A glutamate near the end of a helix stands out in this site on a transcriptional repressor from Actinomycetes. It lies beside a patch of small and hydrophobic residues, with arginines and further glutamates nearby. The binder is an antibody Fv. All structures and effects on binding described here are computed estimates that have not been tested by experiment.

Target sequence: MTSIEAPELLREAGLRVTRPRVAVLDALERTPHADTATVIDAARTLVPDVSHQAVYDTLAALTEVGIVRRIQPHGHTARYERRVGDNHHHVVCRGCGDIADVD

Starting Fv: VH: QVQLKESGPGLVAPSQSLSITCTVSGFSDTKANYHWVRQPPGKGLEWLGVIYRFGNTAYNSALMSRLSINRDNSKSQVFLKLNSLQTDDTAIYYCARGNQSNFMALAYWGQGTLVTVSA VL: DIQMTQSPASLSASVGETVTITCRASENLDDDLAWYQHKQGKSPQLLVYNVNNQAEGVPSRFSGSGSGTQFSLKINSLQPEDFGSYYCQHSLPPLRTFGGGTKLEIK

Structure prediction before any mutation:
């Protein structure tokens, strides 16, 4: 009950299953609250030739359809996570930009 | 079979707001993404926005300051609101959605409703 | 924003002819391109999705092709019911822009 496989999650959101999309979702499963650079590095473990633009476009698409959440602490880089449910909240450290989940 | 039907006001004055309802039958509404598209007289199709199954929305950047889309899954309805109407908002307005194999391609369309913005 | 340039803007052809309509994108589309037919007084109809996948119920004389930034819709052996307007569309974030349309008229 830990996570849904990336292809199934994409199909439920109405998106075509592609290698970059699977790689980004798998990266976010392993690294919650990742910034774009971290997602790129992790996605390249699965798709070594994925471009920065492909990852950026993928994060934007996944965020828009609602299966990824984008969290932007004021004054810090955006962070991303898989959607886990509606009763999930965040606490943000204003000084460091760290994010913690709160139920 | 899926059917979509738009219901709108017909005639609206400039500066007022437009509200259109799309009523959906023949599907479970909970997993569908719904789009709005319009066609001004003598012009092409213009995508307006989408509401996703999770409630997230995206809008045409040229209209996003005036446009909102909402849904009520319990009534199988999707709503379009366009504020601060101008005469060039006169168009046939369509709601549309995808099918089971590709929710982003618009396989199902309503019949359209003409909205005229005129003094 | 991705710009979609469709050509020609209008086209005259006879029944039985084969025509090709092109769509050019300002950026690579990752094969998320669809084609629609729109006849006056009717709702738009999906013809092709993901570049070359024919939509259900669409006659085999309609076919899509292309990749990257260049895409085409081909209509073999035109029928009287094929006259109308045709639109391409990129259907994924960040943009859902229709091309400007191609009006196909009887010659």
């Amino acid at each position: 009950m830990t996570s849904i496989e990336a292809p199934e999650l994409l199909r439920e959101a109405g998106l075509r299953v592609t290698r970059p999309r699977v790689a980004v979702l798998d990266a976010l499963e392993r690294t919650p609250h990742a910034d774009t650079a971290t997602v790129i590095d992790a996605a390249r473990t699965l798709v070594p030739d994925v471009s920065h633009q492909a990852v950026y476009d993928t994060l934007a698409a996944l965020t828009e359809v609602g299966i990824v959440r984008r969290i932007q602490p004021h004054g810090h880089t955006a962070r991303y996570e898989r959607r886990v449910g509606d009763n999930h909240h965040h606490v943000v450290c204003r000084g460091c930009g760290d994010i913690a989940d709160v139920d | 079979q899926v059917q979509l039907k738009e219901s709108g006001p017909g005639l609206v004055a400039p500066s007022q707001s437009l509200s259109i309802t799309c009523t959906v039958s023949g599907f479970s509404d909970t997993k569908a993404n719904y789009h709005w598209v319009r066609q001004p007289p003598g012009k092409g199709l213009e995508w307006l926005g989408v509401i996703y199954r999770f409630g997230n929305t995206a809008y045409n950047s040229a209209l996003m300051s005036r446009l909102s889309i909402n849904r009520d899954n319990s009534k199988s309805q999707v709503f379009l609101k366009l504020n601060s109407l101008q005469t060039d908002d006169t168009a046939i307005y369509y709601c549309a959605r995808g099918n089971q194999s590709n929710f982003m391609a618009l396989a199902y369309w309503g019949q359209g409703t003409l909205v005229t913005v005129s003094a | 924003d991705i710009q979609m340039t469709q050509s020609p803007a209008s086209l005259s052809a006879s029944v039985g002819e084969t025509v090709t309509i092109t769509c050019r994108a300002s950026e690579n589309l990752d094969d998320d391109l669809a084609w629609y037919q729109h006849k006056q007084g009717k709702s738009p109809q999906l013809l092709v999705y993901n570049v070359n996948n024919q939509a259900e119920g669409v006659p085999s004389r309609f076919s899509g092709s292309g990749s990257g930034t260049q895409f085409s819709l081909k209509i073999n052996s035109l029928q009287p019911e094929d006259f109308g307007s045709y639109y391409c569309q990129h259907s994924l974030p960040p943009l859902r822009t229709f091309g400007g349309g191609t009006k196909l008229e009887i010659k």

Numbering runs sequentially along each chain and follows no antibody scheme. Binder residues are labelled heavy or light, and all others belong to the target. At the outset, that glutamate, Glu64, meets heavy Tyr52 and Ala58 and light Pro93 and Arg96. Heavy Phe103 and Met104 rest on Gly14 and Leu15, while light Asp32 pairs with Arg16 and Arg21. Each mutant is made from, and compared with, the best design so far, called the parent sequence.

## Heavy Y52T + light D31W

Heavy Tyr52, in CDR-H2, hydrogen-bonds to Glu64 and lies against it and Val65. Light Asp31, in CDR-L1, grazes Arg16. Interaction with the target is predicted to be disfavoured in this mutant, and no reliable pose emerges. Threonine may be too short to replace the ring, though the bulky tryptophan could also be responsible.

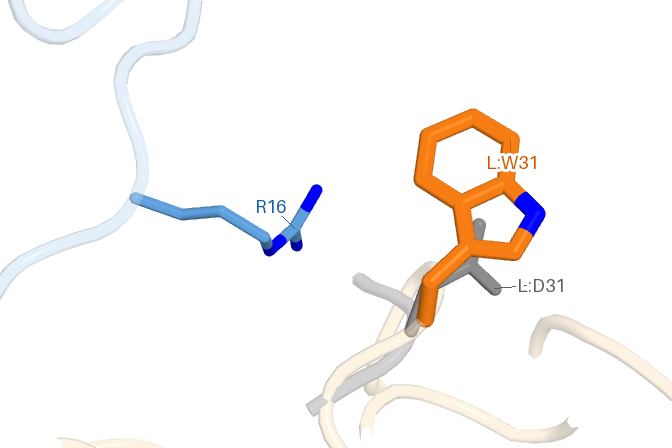
Light D31W near Arg16, overlaid on the parent pose, with the old side chain gray, the new one orange and the target blue. These views use one predicted model apiece and draw its polar contacts as dashes; only those that persist from model to model count as bonds in the text.

## Heavy Y52H + light P93N

Heavy Tyr52 changes again, now with light Pro93, which sits against Ala61 and Glu64 from CDR-L3. Predicted affinity roughly matches that of the parent sequence, which is retained. The pose differs, however: heavy His52 lies on Ala13 and Gly14, while light Asn93 hydrogen-bonds to the backbone of Arg11 and Leu15 and, through its own backbone, to Arg16. These bonds may compensate for leaving Glu64.

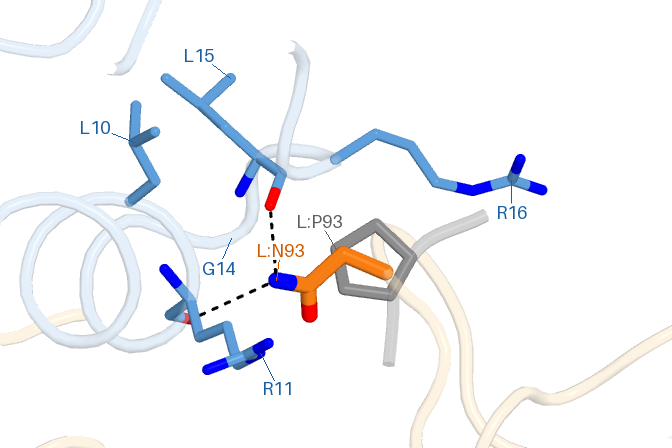
Light P93N among Arg11, Gly14, Leu15 and Arg16, with the old binder overlaid on the new pose.

## Light D30A + R96K

Light Asp30 only brushes Arg16, whereas light Arg96 forms a salt bridge with Glu64. As a result of these changes, predicted affinity is lost, and the model finds no dependable pose. Lysine keeps the charge but lacks arginine's reach and forked geometry, and alanine removes an acid near a basic patch. Either could matter.

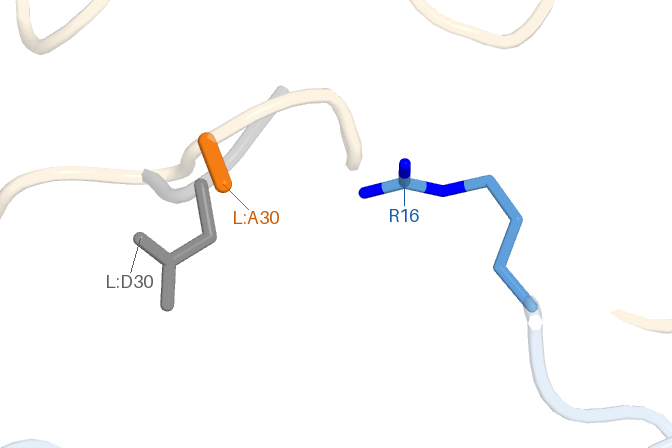
Light D30A near Arg16, overlaid on the parent pose.

## Light N50Q + L92F

Light Asn50, in CDR-L2, lies at the fringe of Arg16, and light Leu92 rests on Leu15. The mutant's modelled grip is far looser than before, with no settled pose. A rigid phenyl ring may crowd the surface around Leu15, although the longer glutamine is not tested separately.

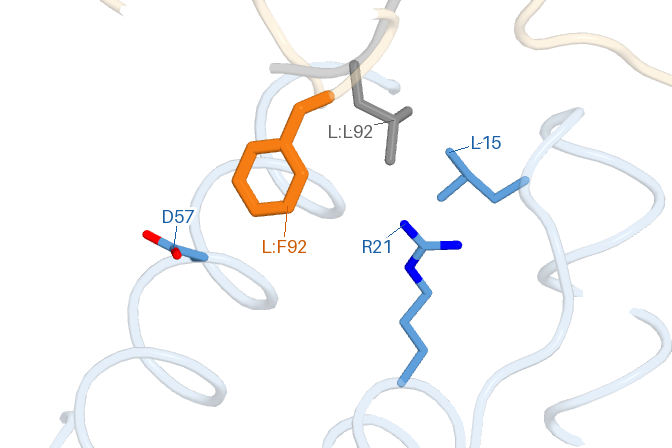
Light L92F near Leu15, Arg21 and Asp57, overlaid on the parent pose.

## Heavy Y52E + F103L

These changes replace the ring over Glu64 and Val65 and the CDR-H3 ring over Gly14. Relative to the parent sequence, they greatly weaken the predicted association and leave the pose unresolved. A carboxylate facing Glu64 would be repelled, which is a plausible cause whatever the leucine contributes.

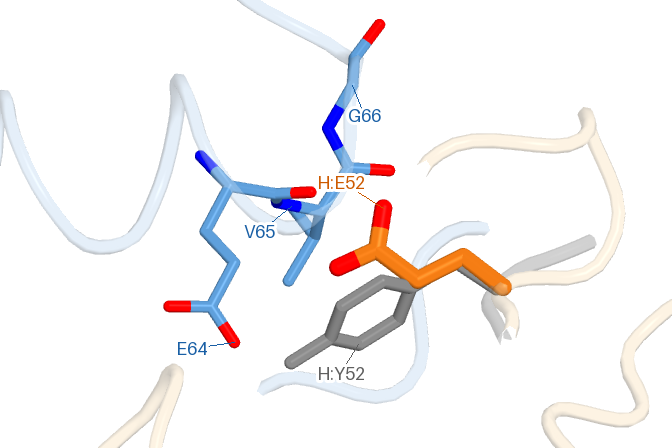
Heavy Y52E beside Glu64, Val65 and Gly66, overlaid on the parent pose.

## Heavy F54R + light L92I

Heavy Phe54 covers Gly66 and Ile67, and light Leu92 contacts Leu15. The pair probably makes little difference to predicted binding, so the parent sequence stays. In a different pose, heavy Arg54 still covers Gly66 and Ile67, and light Ile92 meets Arg16. Arginine's long, flat-ended side chain can apparently stand in for the ring here.

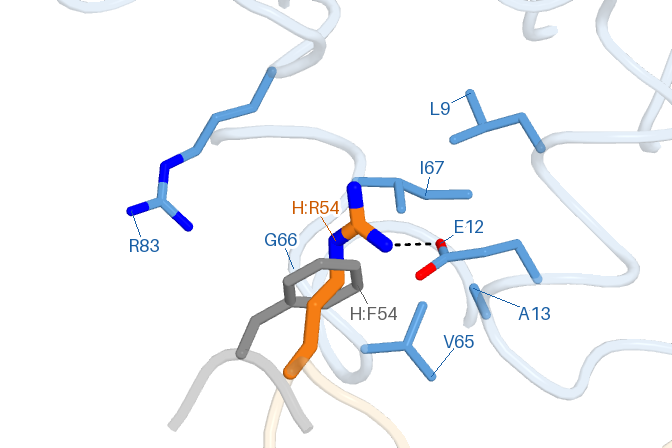
Heavy F54R amid Val65, Gly66, Ile67 and Arg83.

## Heavy Y52K + light D30S

Lysine replaces the heavy-chain tyrosine bonded to Glu64, and serine replaces the light-chain aspartate bordering Arg16. Computed interaction is strongly disfavoured, and no convincing pose remains. A charge complementary to Glu64 is not sufficient in this combination, perhaps because lysine lacks the ring's flat face or because the aspartate is missed.

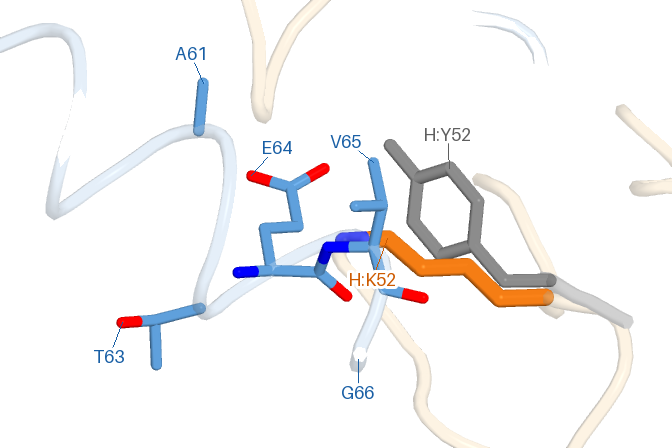
Heavy Y52K near Thr63, Glu64 and Val65, overlaid on the parent pose.

## Heavy R53I + light P93T

Heavy Arg53 hydrogen-bonds to the backbone of Glu12, and light Pro93 lies on Ala61 and Glu64. Predicted affinity falls far below that of the parent sequence, without a trustworthy pose. Isoleucine offers Glu12 neither a side-chain donor nor a charge, and threonine may reshape CDR-L3.

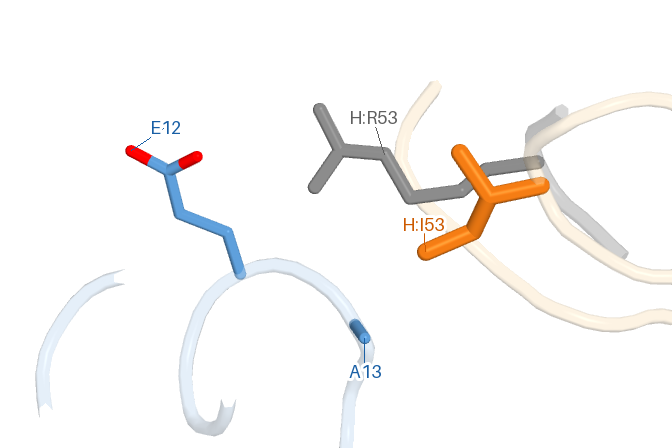
Heavy R53I near Glu12 and Ala13, overlaid on the parent pose.

## Heavy R53D + light R96Q

Heavy Arg53 faces Glu12, and light Arg96 pairs with Glu64. With both replaced, much of the predicted affinity is lost, and the Fv cannot be placed with confidence. The likely reason is electrostatic: aspartate would repel Glu12, and neutral glutamine cannot form a salt bridge.

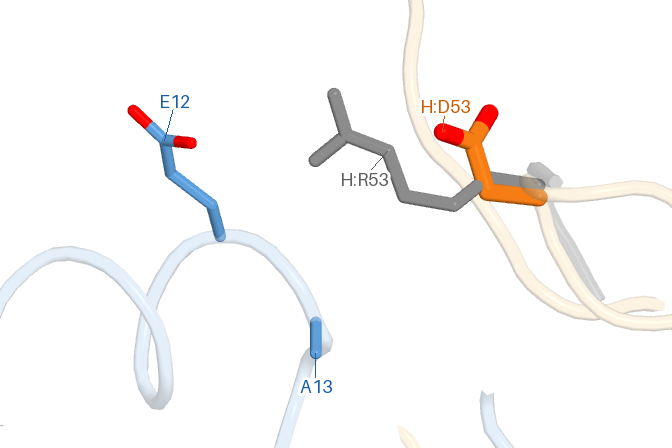
Heavy R53D near Glu12 and Ala13, overlaid on the parent pose.

## Heavy R53K + F103T

Heavy Arg53 bonds to the Glu12 backbone, while heavy Phe103 covers Gly14. The modelled grip is about as tight as before, and the parent sequence is kept. Heavy Lys53 only skims Glu12, but heavy Thr103 both rests on Gly14 and hydrogen-bonds to its backbone. The retained charge and the new bond may offset what is given up.

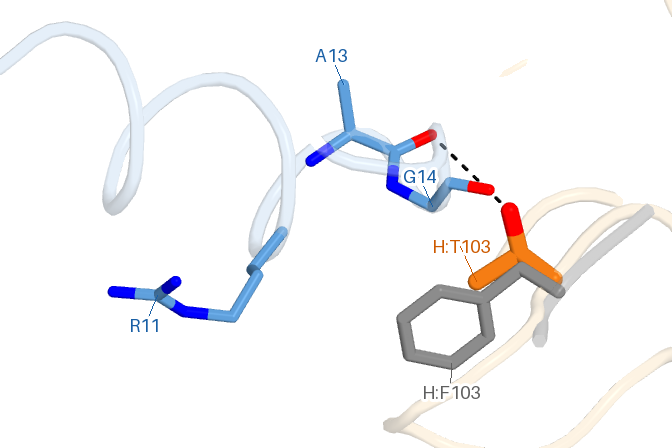
Heavy F103T beside Arg11, Ala13 and Gly14.

## Heavy N33V + light N53E

Heavy Asn33, in CDR-H1, grazes Ala13, and light Asn53, in CDR-L2, has no stable contact. Together the changes strengthen the predicted association, and this mutant becomes the parent sequence.

Neither new residue touches the target steadily. Instead the pose shifts, so that heavy Lys31 and Arg53 form salt bridges with Glu12 and heavy Phe103 reaches Ala13. Heavy Arg53 gives up its backbone bond, and heavy Phe54 leaves Gly66. The benefit seems indirect, arising from better charge pairing, and cannot be assigned to either change.

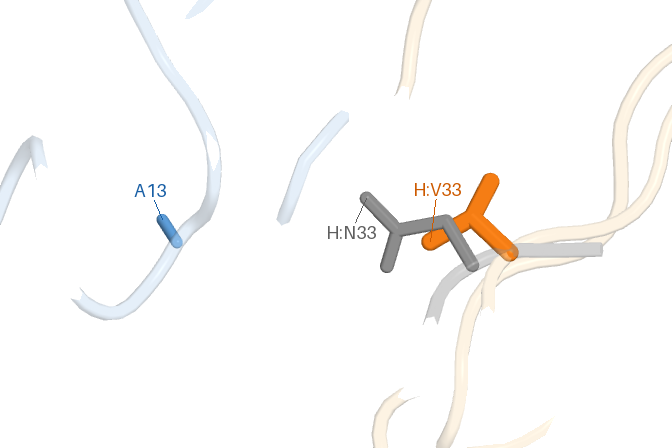
Heavy N33V near Ala13.

## Heavy N56K + light D30I

In the new parent sequence, heavy Asn56 hydrogen-bonds to the backbone of Glu64, and light Asp30 forms a salt bridge with Arg21. These changes probably impair predicted binding severely, and no reliable pose is found. Isoleucine cannot pair with Arg21, and lysine may be too long for the backbone bond or unwelcome near Arg83.

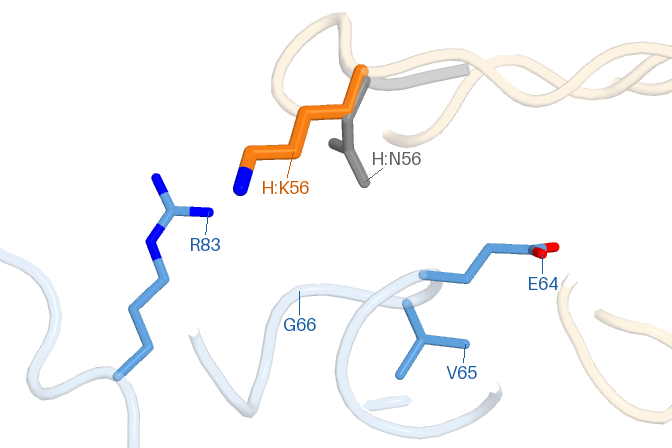
Heavy N56K near Glu64, Gly66 and Arg83, overlaid on the parent pose.

## Light L92G + P93L

Light Leu92 now makes only glancing contacts, including with Leu15 and Val65, and light Pro93 rests on Ala60 and Ala61. Interaction is predicted to be favoured, and both changes are carried forward.

Light Gly92 has no steady contact, while light Leu93 lies against Ala61 and Glu64. The pose shifts, bringing heavy Phe54 onto Arg83 but breaking the heavy Asn56 bond to Glu64 and the bridges from light Asp30 and Asp32 to Arg21. Removing bulk and the proline's constraint may let CDR-L3 settle against the helix.

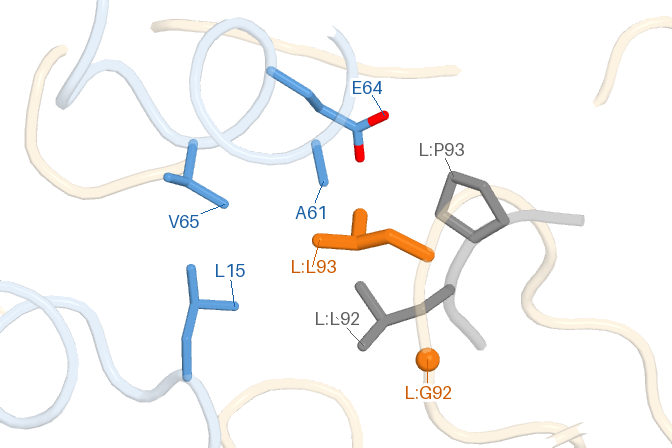
Light P93L + L92G near Leu15, Ala61, Glu64 and Val65, with the old binder overlaid on the new pose.

## Heavy Y52G + F54Y

Heavy Tyr52 still engages Glu64 and Val65, and heavy Phe54 now leans on Arg83. Computed affinity is greatly decreased relative to the parent sequence, with no credible pose. Deleting the whole side chain at heavy position 52 seems a likelier cause than adding a hydroxyl at 54.

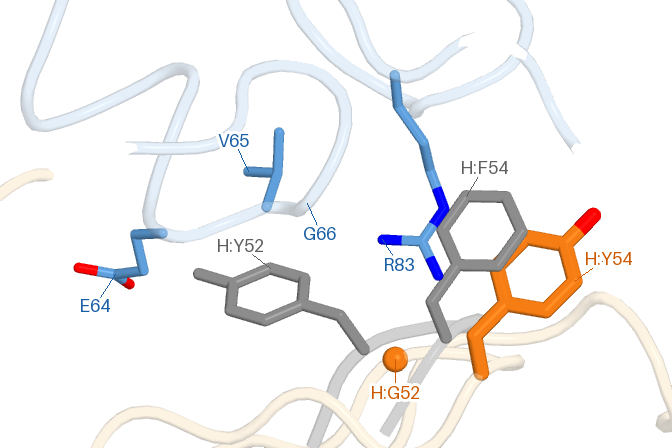
Heavy F54Y + Y52G near Glu64, Val65, Gly66 and Arg83, overlaid on the parent pose.

## Heavy R53V + Q100K

Heavy Arg53 now only brushes Glu12, and heavy Gln100, in CDR-H3, has no steady contact. As a result of these changes, predicted affinity is lost. Heavy Val53 rests on Ala13, and heavy Lys100 finds no lasting partner. Heavy Phe54 gains Ala13 and Ile67 and heavy Asn56 rebonds to Glu64, but heavy Phe103 loses Ala13 and its backbone bond to Gly14. That loss, or the missing charge near Glu12, may outweigh the gains.

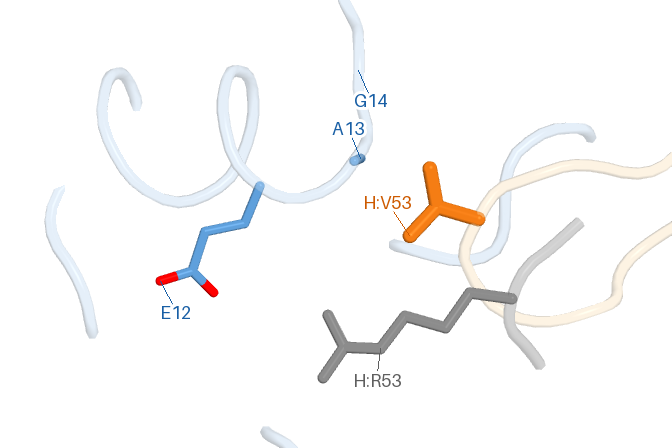
Heavy R53V beside Glu12, Ala13 and Gly14.

## Heavy K31R + light R96Y

Heavy Lys31 forms a salt bridge with Glu12, as light Arg96 does with Glu64. The mutant's modelled grip is looser than before. Heavy Arg31 keeps its bridge, but light Tyr96 makes no steady contact. In the shifted pose, heavy Tyr52 loses its bond to Glu64 and heavy Ala58 lifts away, while CDR-H3 gains contact with Arg11, Leu15 and Arg16. This suggests that light Arg96 helps hold the surrounding residues on Glu64.

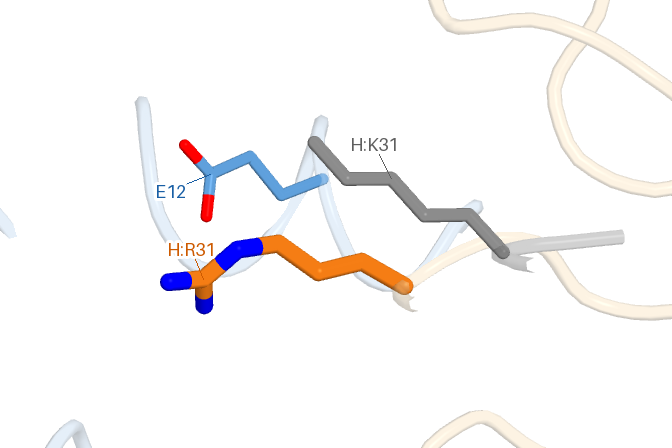
Heavy K31R beside Glu12.

## Heavy G98I + Q100K

Neither heavy Gly98 nor heavy Gln100 touches the target steadily. Relative to the parent sequence, the changes strengthen the predicted association, and both are kept.

Heavy Lys100 forms a salt bridge with Glu8 and lies along Arg11 and Glu12, while heavy Ile98 skims Glu12, Ala13 and Gly14. As the pose shifts, heavy Met104 settles on Gly14 and Leu15, and heavy Phe103 trades Ala13 and its Gly14 backbone bond for Arg16. The same lysine found no partner alongside heavy R53V, so the isoleucine may shape the loop to present it, although heavy Arg53 is also retained here.

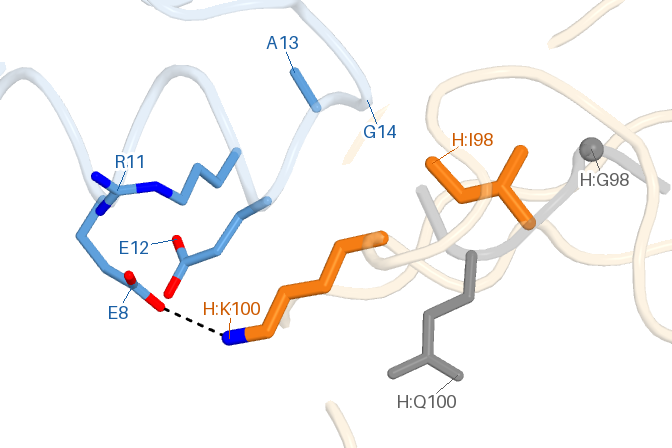
Heavy Q100K + G98I near Glu8, Arg11, Glu12, Ala13 and Gly14.

## What the target asks of a binder

The best design combines heavy N33V + G98I + Q100K with light N53E + L92G + P93L. It is predicted to bind far better than the starting Fv, with moderate confidence in the modelled interface.

Final Fv: VH: QVQLKESGPGLVAPSQSLSITCTVSGFSDTKAVYHWVRQPPGKGLEWLGVIYRFGNTAYNSALMSRLSINRDNSKSQVFLKLNSLQTDDTAIYYCARINKSNFMALAYWGQGTLVTVSA VL: DIQMTQSPASLSASVGETVTITCRASENLDDDLAWYQHKQGKSPQLLVYNVNEQAEGVPSRFSGSGSGTQFSLKINSLQPEDFGSYYCQHSGLPLRTFGGGTKLEIK

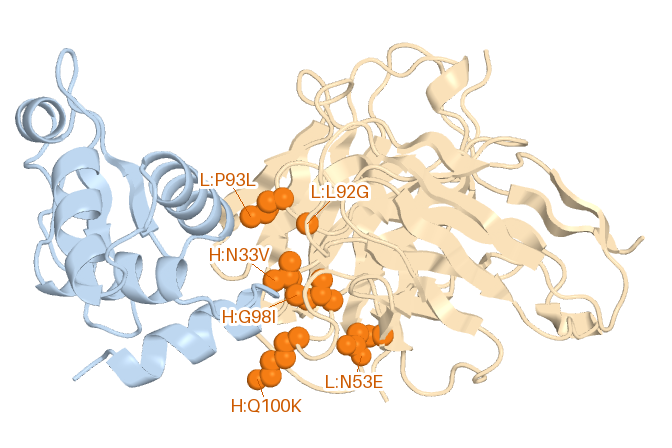
The final complex, with the target pale blue, the binder pale orange and side chains that differ from the start as orange spheres.

Because all changes came in pairs, preferences at single positions are inferences. At Glu64, the predictions favour tyrosine at heavy 52 and arginine at light 96, flanked by heavy Ala58 and a leucine at light 93, with glycine at light 92. Glu8 and Glu12 call for basic side chains at heavy 31, 53 and 100. Gly14 and Leu15 suit hydrophobic cover from heavy Phe103 and Met104, though threonine appears tolerable at heavy 103. Arg16 is served by acidic and polar partners, light Asp32 and Asn50, and Gly66 and Arg83 by a large side chain at heavy 54.

The predictions argue against acids facing the glutamates, non-aromatic residues at heavy 52, loss of the positive charge at heavy 53 and replacement of light Arg96. Mutants that remove light Asp30 or put phenylalanine at light 92 also fare poorly. Positions with little direct contact, such as heavy 33 and 98, deserve attention, since they may determine how the contacting loops meet the target.